The starting design is an antibody Fv modelled against a tail fiber protein. Every structure and outcome here is a computed prediction, not an experimental result.

Target sequence: MAMQFNQSRGVIMQGMQAWDENGNIVVDIGDFSTRFVGRYRVHIPNGGNNVFTYIPGINSTNSFAAIMWTEGSLQNSINTEYAAITTDNGFKVMYLPGDRSGEINIDVEVYSFF

Starting design: VH: QVQLQQSGAELVKPGASVKLSCKASGYTDDSYYMYWVKQRPGQGLEWIGEINSNNDFTNFNEKFKSKATLTVDKSSSTAYMQLSSLTSEDSAVYYCTRVDEKIYWGQGTLVTVSA VL: DIQMTQSPASLSVSVGETVTITCRASENIDIFLAWYQQKQGKSPQLLVYAISTLADGVPSRFSGSGSGTQYSLKINSLQSEDFGSYYCQHTGQLPYTFGGGTKLEIK

Backbone model:
């Protein structure tokens, strides 16, 4: 993944992020109705594959989550083995191949359309 | 199928401590938050605090920070709240609440503090 | 702490009437407003979250609205199973405080 093209539409406020909108997924980056909810460091423990983070009030229709950094990924690449999705009451980060050997941290930003 | 079973009613003396339990059954995910709510008879609800099952990190309402201690035992799928230095103001029903994609409530535990 | 002022404290109403319960936050709480229903002798259950989103299984006669610091729960065409207590709760920042509650009784 990684959003490759610049957001060429005017400046948006805090919480612009990028995204998104890769063909993605995207919210229009110039859409100032999108609101930054927060940035979260999610720890996937050894043997884990699915970590829930509680954010009351968000769900998959009013918000989205985007992985911003995967531990050990210092270059502009995002590991395709991970996904972040909003759910009722928060978001999940998933290691898609199954149970992870070893632990890892993933940084996620959450944005809402409210 | 998915249930939170709280421990039974407690009758305790002022100054004592009590440890309440909340056992979860029917769950497949072990990543969740557990939070606790106090309700005195005929009164409203108070949020006490929460614990993250992954790292045991807690957040409290400041009112309860020195009163309540939260823990989770993952091997038994049981969350605990210990209330210390009990007074008559601590007489209440206490609910546990498990949060992941859904919110589940326990049935409540009545604590009565009586001399 | 953000304080939630809920009104009225109680209502005596008949089946079929429309009821509105209000909740005022001491600061802007954005979308982070929920409503709970507690029937006599039972634990609270989530009714509405994110101001207006109904929880699973909640009838469409319930609706939430509001913005900023003023929020409402409306029950259209009240049914006998709707009597009980209702609480708003903010979740905009810790601690997640509840309103004082509204007891809805049969007239």
């Amino acid at each position: 993944m990684a959003m490759q093209f610049n957001q060429s539409r005017g400046v948006i406020m805090q919480g612009m992020q990028a995204w998104d909108e890769n063909g993605n997924i995207v919210v229009d980056i110039g859409d100032f109705s999108t609101r930054f909810v927060g940035r979260y460091r999610v720890h996937i423990p050894n043997g884990g594959n699915n970590v829930f983070t509680y954010i009351p009030g968000i769900n998959s229709t009013n918000s989205f989550a985007a992985i911003m950094w995967t531990e050990g990924s210092l270059q502009n690449s995002i590991n395709t083995e991970y996904a972040a999705i909003t759910t009722d009451n928060g978001f999940k980060v998933m290691y898609l191949p199954g149970d992870r050997s070893g632990e890892i941290n993933i940084d996620v930003e959450v944005y809402s359309f409210f | 199928q998915v249930q939170l079973q709280q421990s039974g009613a407690e009758l305790v003396k002022p100054g004592a401590s009590v440890k309440l339990s909340c056992k979860a059954s029917g769950y497949t995910d072990d990543s969740y938050y557990m939070y606790w709510v106090k309700q005195r008879p005929g009164q409203g609800l108070e949020w006490i605090g929460e614990i993250n099952s992954n790292n045991d990190f807690t957040n409290f309402n400041e009112k309860f920070k020195s009163k309540a201690t939260l823990t989770v035992d993952k091997s038994s799928s049981t969350a605990y709240m210990q209330l210390s230095s009990l007074t008559s103001e601590d007489s209440a029903v206490y609910y546990c609440t498990r949060v992941d994609e859904k919110i589940y409530w326990g049935q409540g535990t009545l604590v009565t503090v009586s001399a | 702490d953000i304080q939630m002022t809920q009104s009225p404290a109680s209502l005596s109403v008949s089946v079929g009437e429309t009821v509105t319960i209000t909740c005022r936050a001491s600061e802007n709480i954005d979308i982070f407003l929920a409503w709970y229903q507690q029937k006599q002798g039972k634990s609270p259950q989530l009714l509405v979250y994110a101001i207006s989103t109904l929880a699973d299984g909640v009838p469409s006669r319930f609706s939430g609205s509001g913005s900023g610091t003023q929020y409402s729960l409306k029950i259209n065409s009240l049914q006998s199973e709707d009597f009980g207590s209702y609480y708003c709760q903010h979740t905009g920042q810790l601690p997640y405080t509840f309103g004082g509650g509204t007891k809805l009784e049969i007239k």

Binder residues carry H: or L: for the heavy or light chain, and unprefixed residues are the target's. Numbering runs sequentially along each chain rather than by an antibody scheme.

The heavy chain lies along a target strand. H:Ser31 touches Val51 and hydrogen-bonds to the backbone of Phe52, H:Tyr33 covers Phe52 through Tyr54, and H:Tyr35 also meets Tyr54. CDR-H3 extends to the loop at Thr87 and Asn89, while H:Asp29 and H:Glu101 each form a salt bridge with Lys92.

In the light chain, L:Thr91 and L:Tyr96 rest against Pro56, and L:Tyr49 lies over Gly57 and Asn59. L:Asp30 pairs with Arg35, L:Ile31 touches Phe114, and L:Asp56 sits near the like charge of Asp88.

## Step 1: H:Y35S and L:T91R

Binding with H:Y35S and L:T91R is predicted to worsen sharply. The variant has no reliable placement on the target. Serine removes the CDR-H1 ring that met Tyr54, and arginine puts a long, charged chain where CDR-L3 touched Pro56. Either could be responsible, and both are dropped.

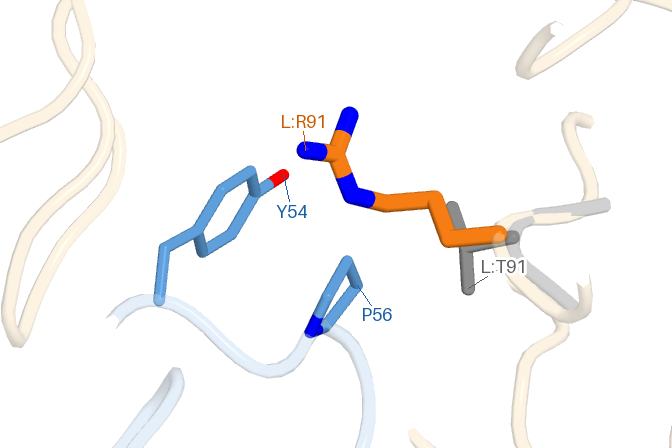
L:T91R near Tyr54 and Pro56, with the variant laid onto the earlier pose (old side chain gray, new one orange, target residues blue). Each close-up shows one of several predicted models, with close polar atoms joined by dashes; the text goes by what most predictions agree on, which may be fewer bonds.

## Step 2: L:F32R

L:F32R is a large predicted setback. L:Phe32 in CDR-L1 only grazes Pro56, yet with arginine the model cannot settle on a pose. The ring may matter more to the shape of the binding surface than its light contact suggests.

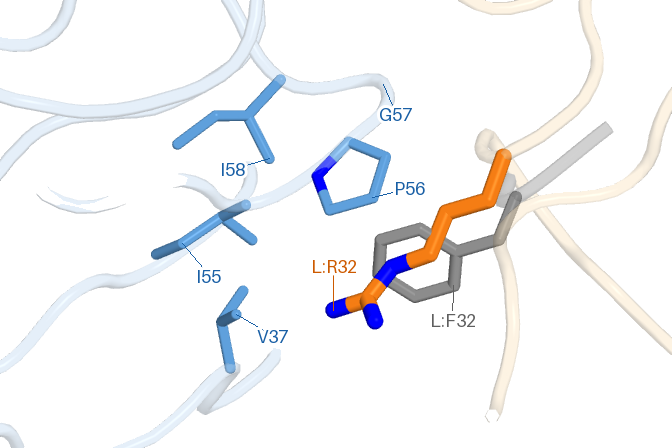
L:F32R beside Val37 and the stretch from Ile55 to Ile58.

## Step 3: L:F32L

With L:F32L in place, the binder is expected to bind much worse. The pose again becomes uncertain, although leucine is hydrophobic and uncharged. Taken together, the two substitutions suggest that this position needs the flat aromatic shape, so L:Phe32 stays.

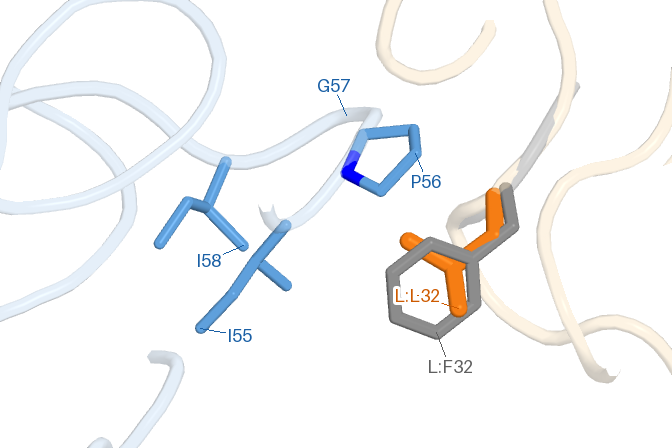
L:F32L beside Ile55, Pro56, Gly57 and Ile58.

## Step 4: H:S31D and L:T91V

The modelled effect of H:S31D with L:T91V is far weaker engagement. No dependable pose emerges. Aspartate brings charge next to Val51 and lacks the hydroxyl with which serine can bond to the Phe52 backbone. Valine keeps threonine's shape beside Pro56 but also loses a hydroxyl. L:Thr91 has only been changed alongside another residue, so its own role is unresolved.

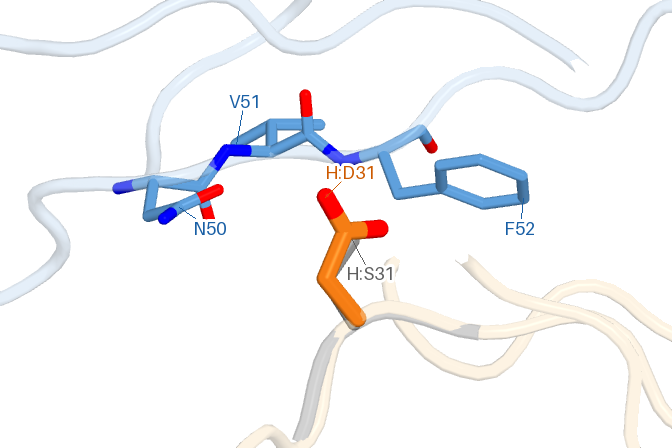
H:S31D near Asn50, Val51 and Phe52, with the variant laid onto the earlier pose.

## Step 5: L:A50K

Against the best design so far, the L:A50K variant is predicted to bind far more weakly. L:Ala50 in CDR-L2 brushes Gly57 and Asn62, and with lysine the placement is unreliable. There may be too little room against this target loop for a long, charged side chain. The starting design stands.

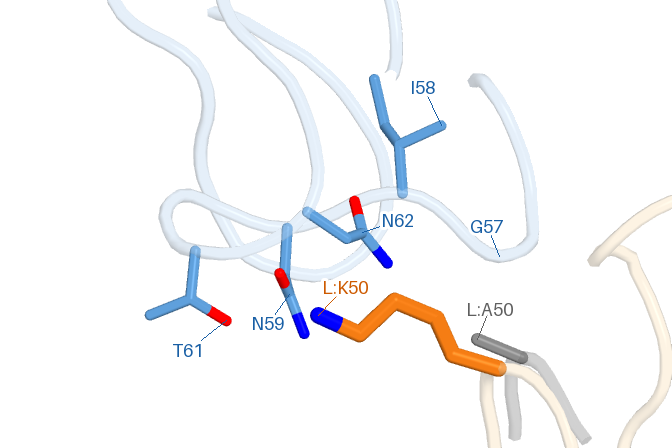
L:A50K near Gly57, Ile58, Asn59, Thr61 and Asn62, with the variant laid onto the earlier pose.

## Step 6: H:D29E

The computed verdict on H:D29E is improved binding. The CDR-H1 aspartate formed a salt bridge with Lys92, whereas the longer glutamate hardly reaches it. The contacts do not explain the gain, but they suggest this salt bridge is dispensable. H:D29E is carried forward.

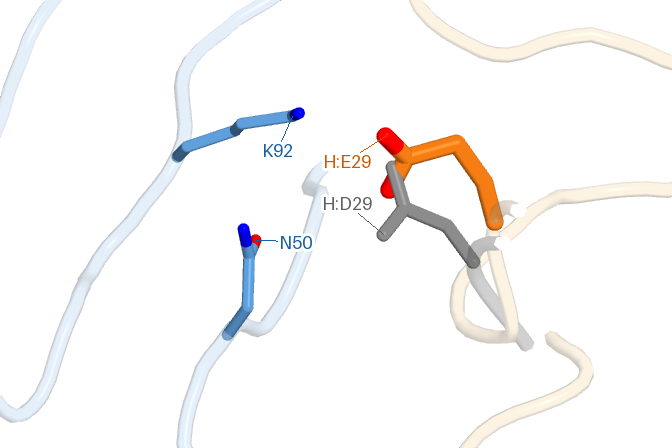
H:D29E near Asn50 and Lys92.

## Step 7: L:I31V

Binding with L:I31V is predicted to hold about level. Valine is one carbon smaller and still lies against Phe114, so that carbon appears to add little to this CDR-L1 contact. The mutation is not kept.

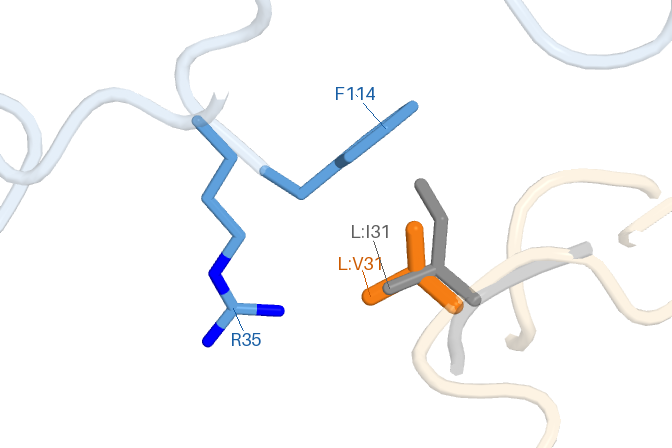
L:I31V near Arg35 and Phe114.

## Step 8: H:E101Q

H:E101Q is a predicted setback. Glutamine in CDR-H3 still touches Thr87 and Lys92 and keeps the backbone hydrogen bond to Asn89, but it cannot form the salt bridge. H:Asn54 also loses its contact with Val51 and a hydrogen bond to the His43 backbone. Because the two side chains are so alike in shape, the missing charge opposite Lys92 is the likeliest cause. Glutamate stays.

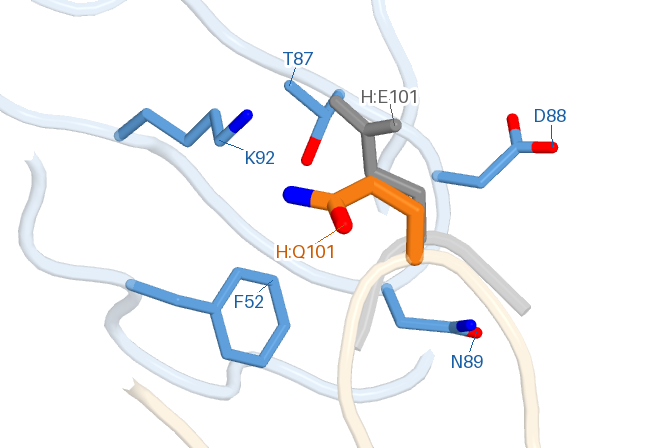
H:E101Q among Phe52, Thr87, Asp88, Asn89 and Lys92.

## Step 9: H:D100S and L:Y49L

With H:D100S and L:Y49L in place, the binder is expected to bind worse. H:Ser100 touches Phe52 but loses the backbone hydrogen bond that aspartate made to Asn89. At framework position L:49, tyrosine covered Gly57 and hydrogen-bonded to Asn59, while leucine only skims Pro56, Gly57 and Asn89.

Elsewhere, L:Phe32 gains Ile55, but H:Val99 loses Phe52 and Asn89, and H:Asn54 loses its bond to His43. The lost hydrogen bonds plausibly contribute, though blame cannot be divided between the mutations. Neither is kept.

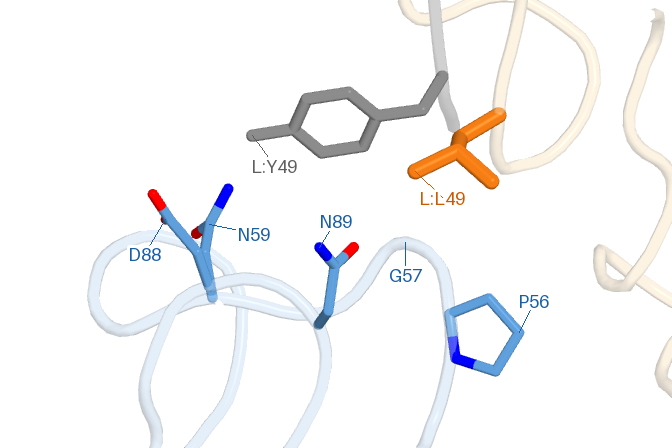
L:Y49L near Pro56, Gly57, Asn59, Asp88 and Asn89.

## Step 10: H:M34S

The modelled effect of H:M34S is better engagement. Neither residue makes lasting contact with the target, and the only interface change is that H:Val99 leaves Phe52. The position lies between H:Tyr33 and H:Tyr35, so a smaller side chain might adjust how they sit, though the contacts do not show this. H:M34S joins H:D29E in the best design so far.

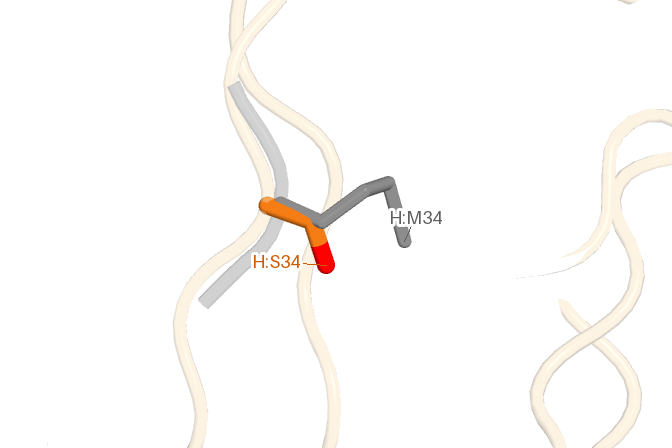
H:M34S, with no target residue close enough to be drawn.

## Step 11: H:S53N

Against the best design so far, the H:S53N variant is predicted to bind much more weakly. This CDR-H2 position stays off the target with either side chain. Neighbouring H:Asn54 loses Val51, while L:Asp30 gains Phe114. Such small shifts hardly account for the drop, which may reflect a disturbed loop. Serine stays.

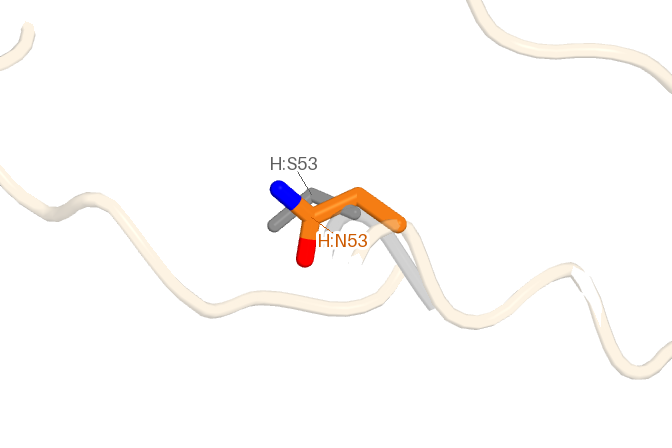
H:S53N, with no target residue near enough to appear.

## Step 12: L:I31R and L:I51T

The computed verdict on L:I31R with L:I51T is improved binding. Arginine keeps isoleucine's contact with Phe114 and adds a hydrogen bond to its backbone, despite approaching the positive Arg35. Position L:51 in CDR-L2 has no steady contact before or after. L:Phe32 now reaches Phe114 too, and H:Asn54 loses Val51.

Arginine's long stem and hydrogen-bonding tip may suit this final residue of the target chain, but neither mutation is tested alone. Both are carried forward.

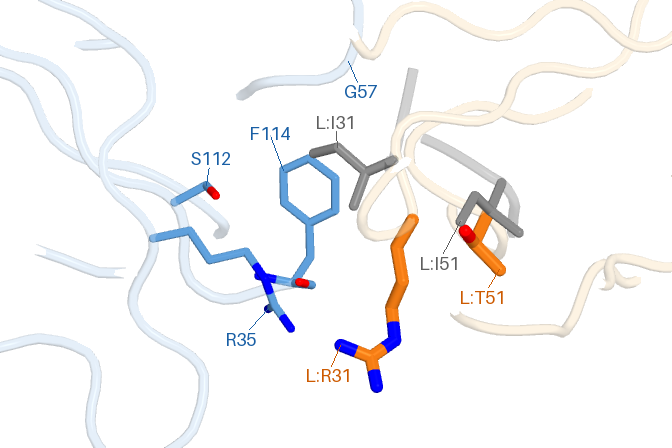
L:I31R and L:I51T, shown with Arg35, Gly57, Ser112 and Phe114.

## Step 13: H:D100W

Binding with H:D100W is predicted to worsen. Tryptophan lies against Phe52 and Lys92, but the backbone hydrogen bond to Asn89 disappears. H:Val99 trades Asn89 for Phe52, H:Ser31 loses its packing against Phe52, and H:Glu101 loses its packing against Lys92, although H:Asn54 regains its bond to His43.

The Asn89 bond also vanished in the variant carrying the much smaller serine, so aspartate may help hold CDR-H3 in the shape that makes it. Aspartate is retained.

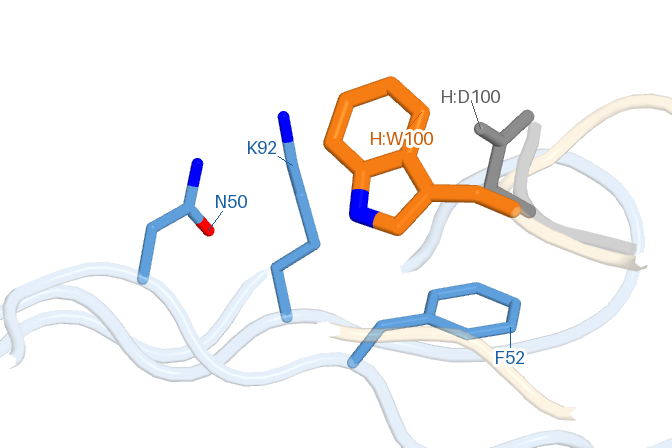
H:D100W near Asn50, Phe52 and Lys92.

## Step 14: H:Y32P

H:Y32P is a major predicted setback. Both residues only graze Phe52, but neighbouring H:Ser31 loses Val51 and its hydrogen bond to the Phe52 backbone, and H:Ile103 loses Asn89. Proline restricts the backbone and probably bends CDR-H1 away from its fit along the strand. The mutation is dropped.

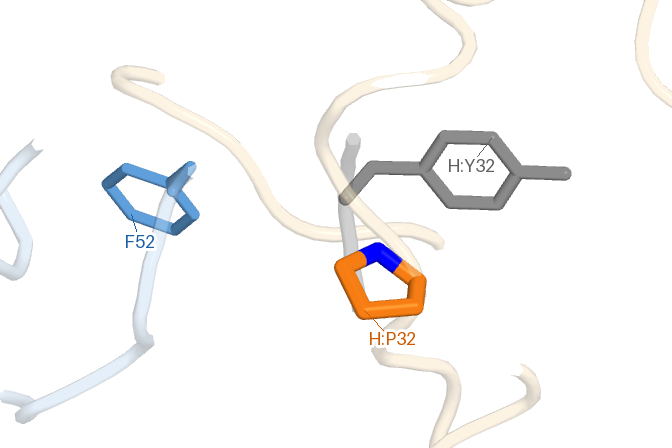
H:Y32P beside Phe52.

## Step 15: H:N52K and L:L94V

With H:N52K and L:L94V in place, the binder is expected to bind far worse. H:Asn52 in CDR-H2 had no steady contact, and lysine now brushes Val51, Phe52 and Thr53. Position L:94 in CDR-L3 stays clear of the target. A charge against this uncharged stretch could be costly, but the two effects cannot be separated. Neither mutation is kept.

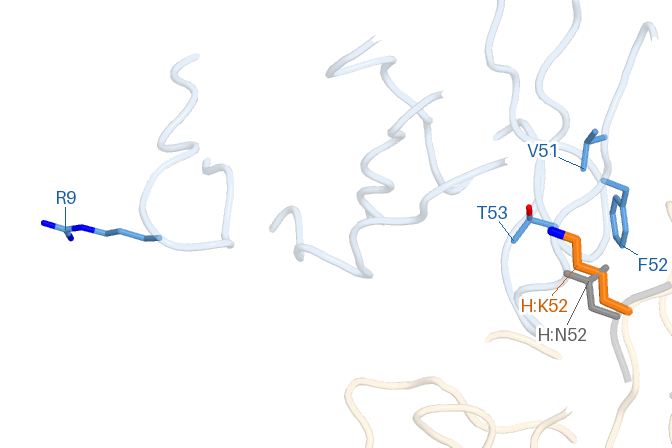
H:N52K near Arg9, Val51, Phe52 and Thr53.

## Step 16: L:D30Y

The modelled effect of L:D30Y is about neutral. Tyrosine gives up the CDR-L1 salt bridge to Arg35 but still lies against it, and L:Phe32 gains Ile58. An aromatic ring can pack well against arginine, which may offset the lost charge pair. Aspartate stays.

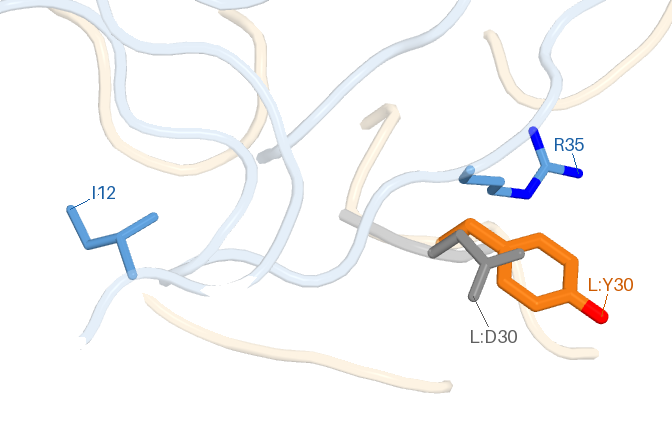
L:D30Y near Ile12 and Arg35.

## Step 17: H:N55D

The H:N55D variant and the best design so far are predicted to bind about equally. Neither side chain at this CDR-H2 position holds a target contact. H:Asn54 picks up Pro45, Val51 and a hydrogen bond to the His43 backbone, with no evident benefit. The mutation is not carried forward.

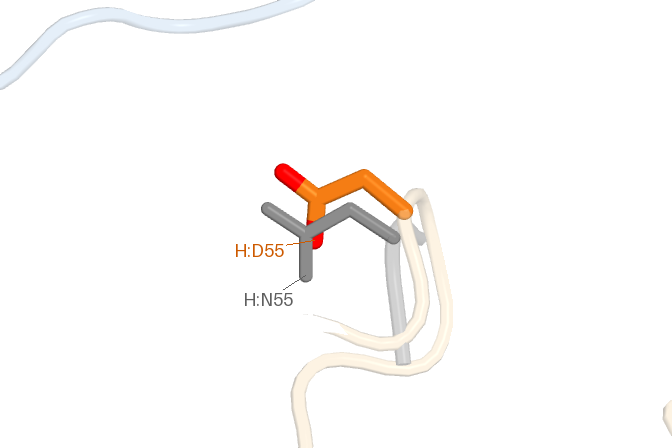
H:N55D, with no target residue within drawing range.

## The final design

The best design overall comes from step 12 and carries H:D29E, H:M34S, L:I31R and L:I51T. It has a confidently modelled interface and is predicted to bind far better than the start.

Final design: VH: QVQLQQSGAELVKPGASVKLSCKASGYTEDSYYSYWVKQRPGQGLEWIGEINSNNDFTNFNEKFKSKATLTVDKSSSTAYMQLSSLTSEDSAVYYCTRVDEKIYWGQGTLVTVSA VL: DIQMTQSPASLSVSVGETVTITCRASENIDRFLAWYQQKQGKSPQLLVYATSTLADGVPSRFSGSGSGTQYSLKINSLQSEDFGSYYCQHTGQLPYTFGGGTKLEIK

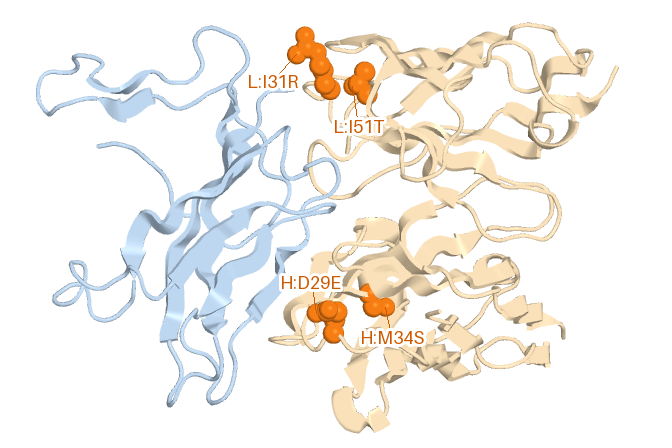
The whole final complex, with the target pale blue, the binder pale orange and the side chains that differ from the start as orange spheres.

## What the target wants

Along the strand from Val51 to Tyr54, the predictions favor a small hydrogen-bonding residue at H:31 and aromatic rings at H:33 and H:35, though none of these is tested alone. Around Asn89 and Lys92, they favor H:Asp100 and a negative charge at H:101, flanked by the hydrophobic H:Val99 and H:Ile103. The salt bridges from H:29 and L:30 appear optional.

On the light chain, they favor phenylalanine at L:32 and a small residue at L:50, both of which end up against Phe114. That residue accepts branched hydrophobic side chains at L:31, and the best design gives it arginine, together with L:Thr51. L:Thr91 and L:Tyr96 continue to cover Pro56, and L:Tyr49 supplies a ring over Gly57 and a hydrogen bond to Asn59.

The predictions disfavor arginine or leucine at L:32, lysine at L:50, proline at H:32, tryptophan at H:100 and neutral glutamine at H:101. Positions off the interface also need care: serine is favored at both H:34 and H:53, though neither holds a target contact.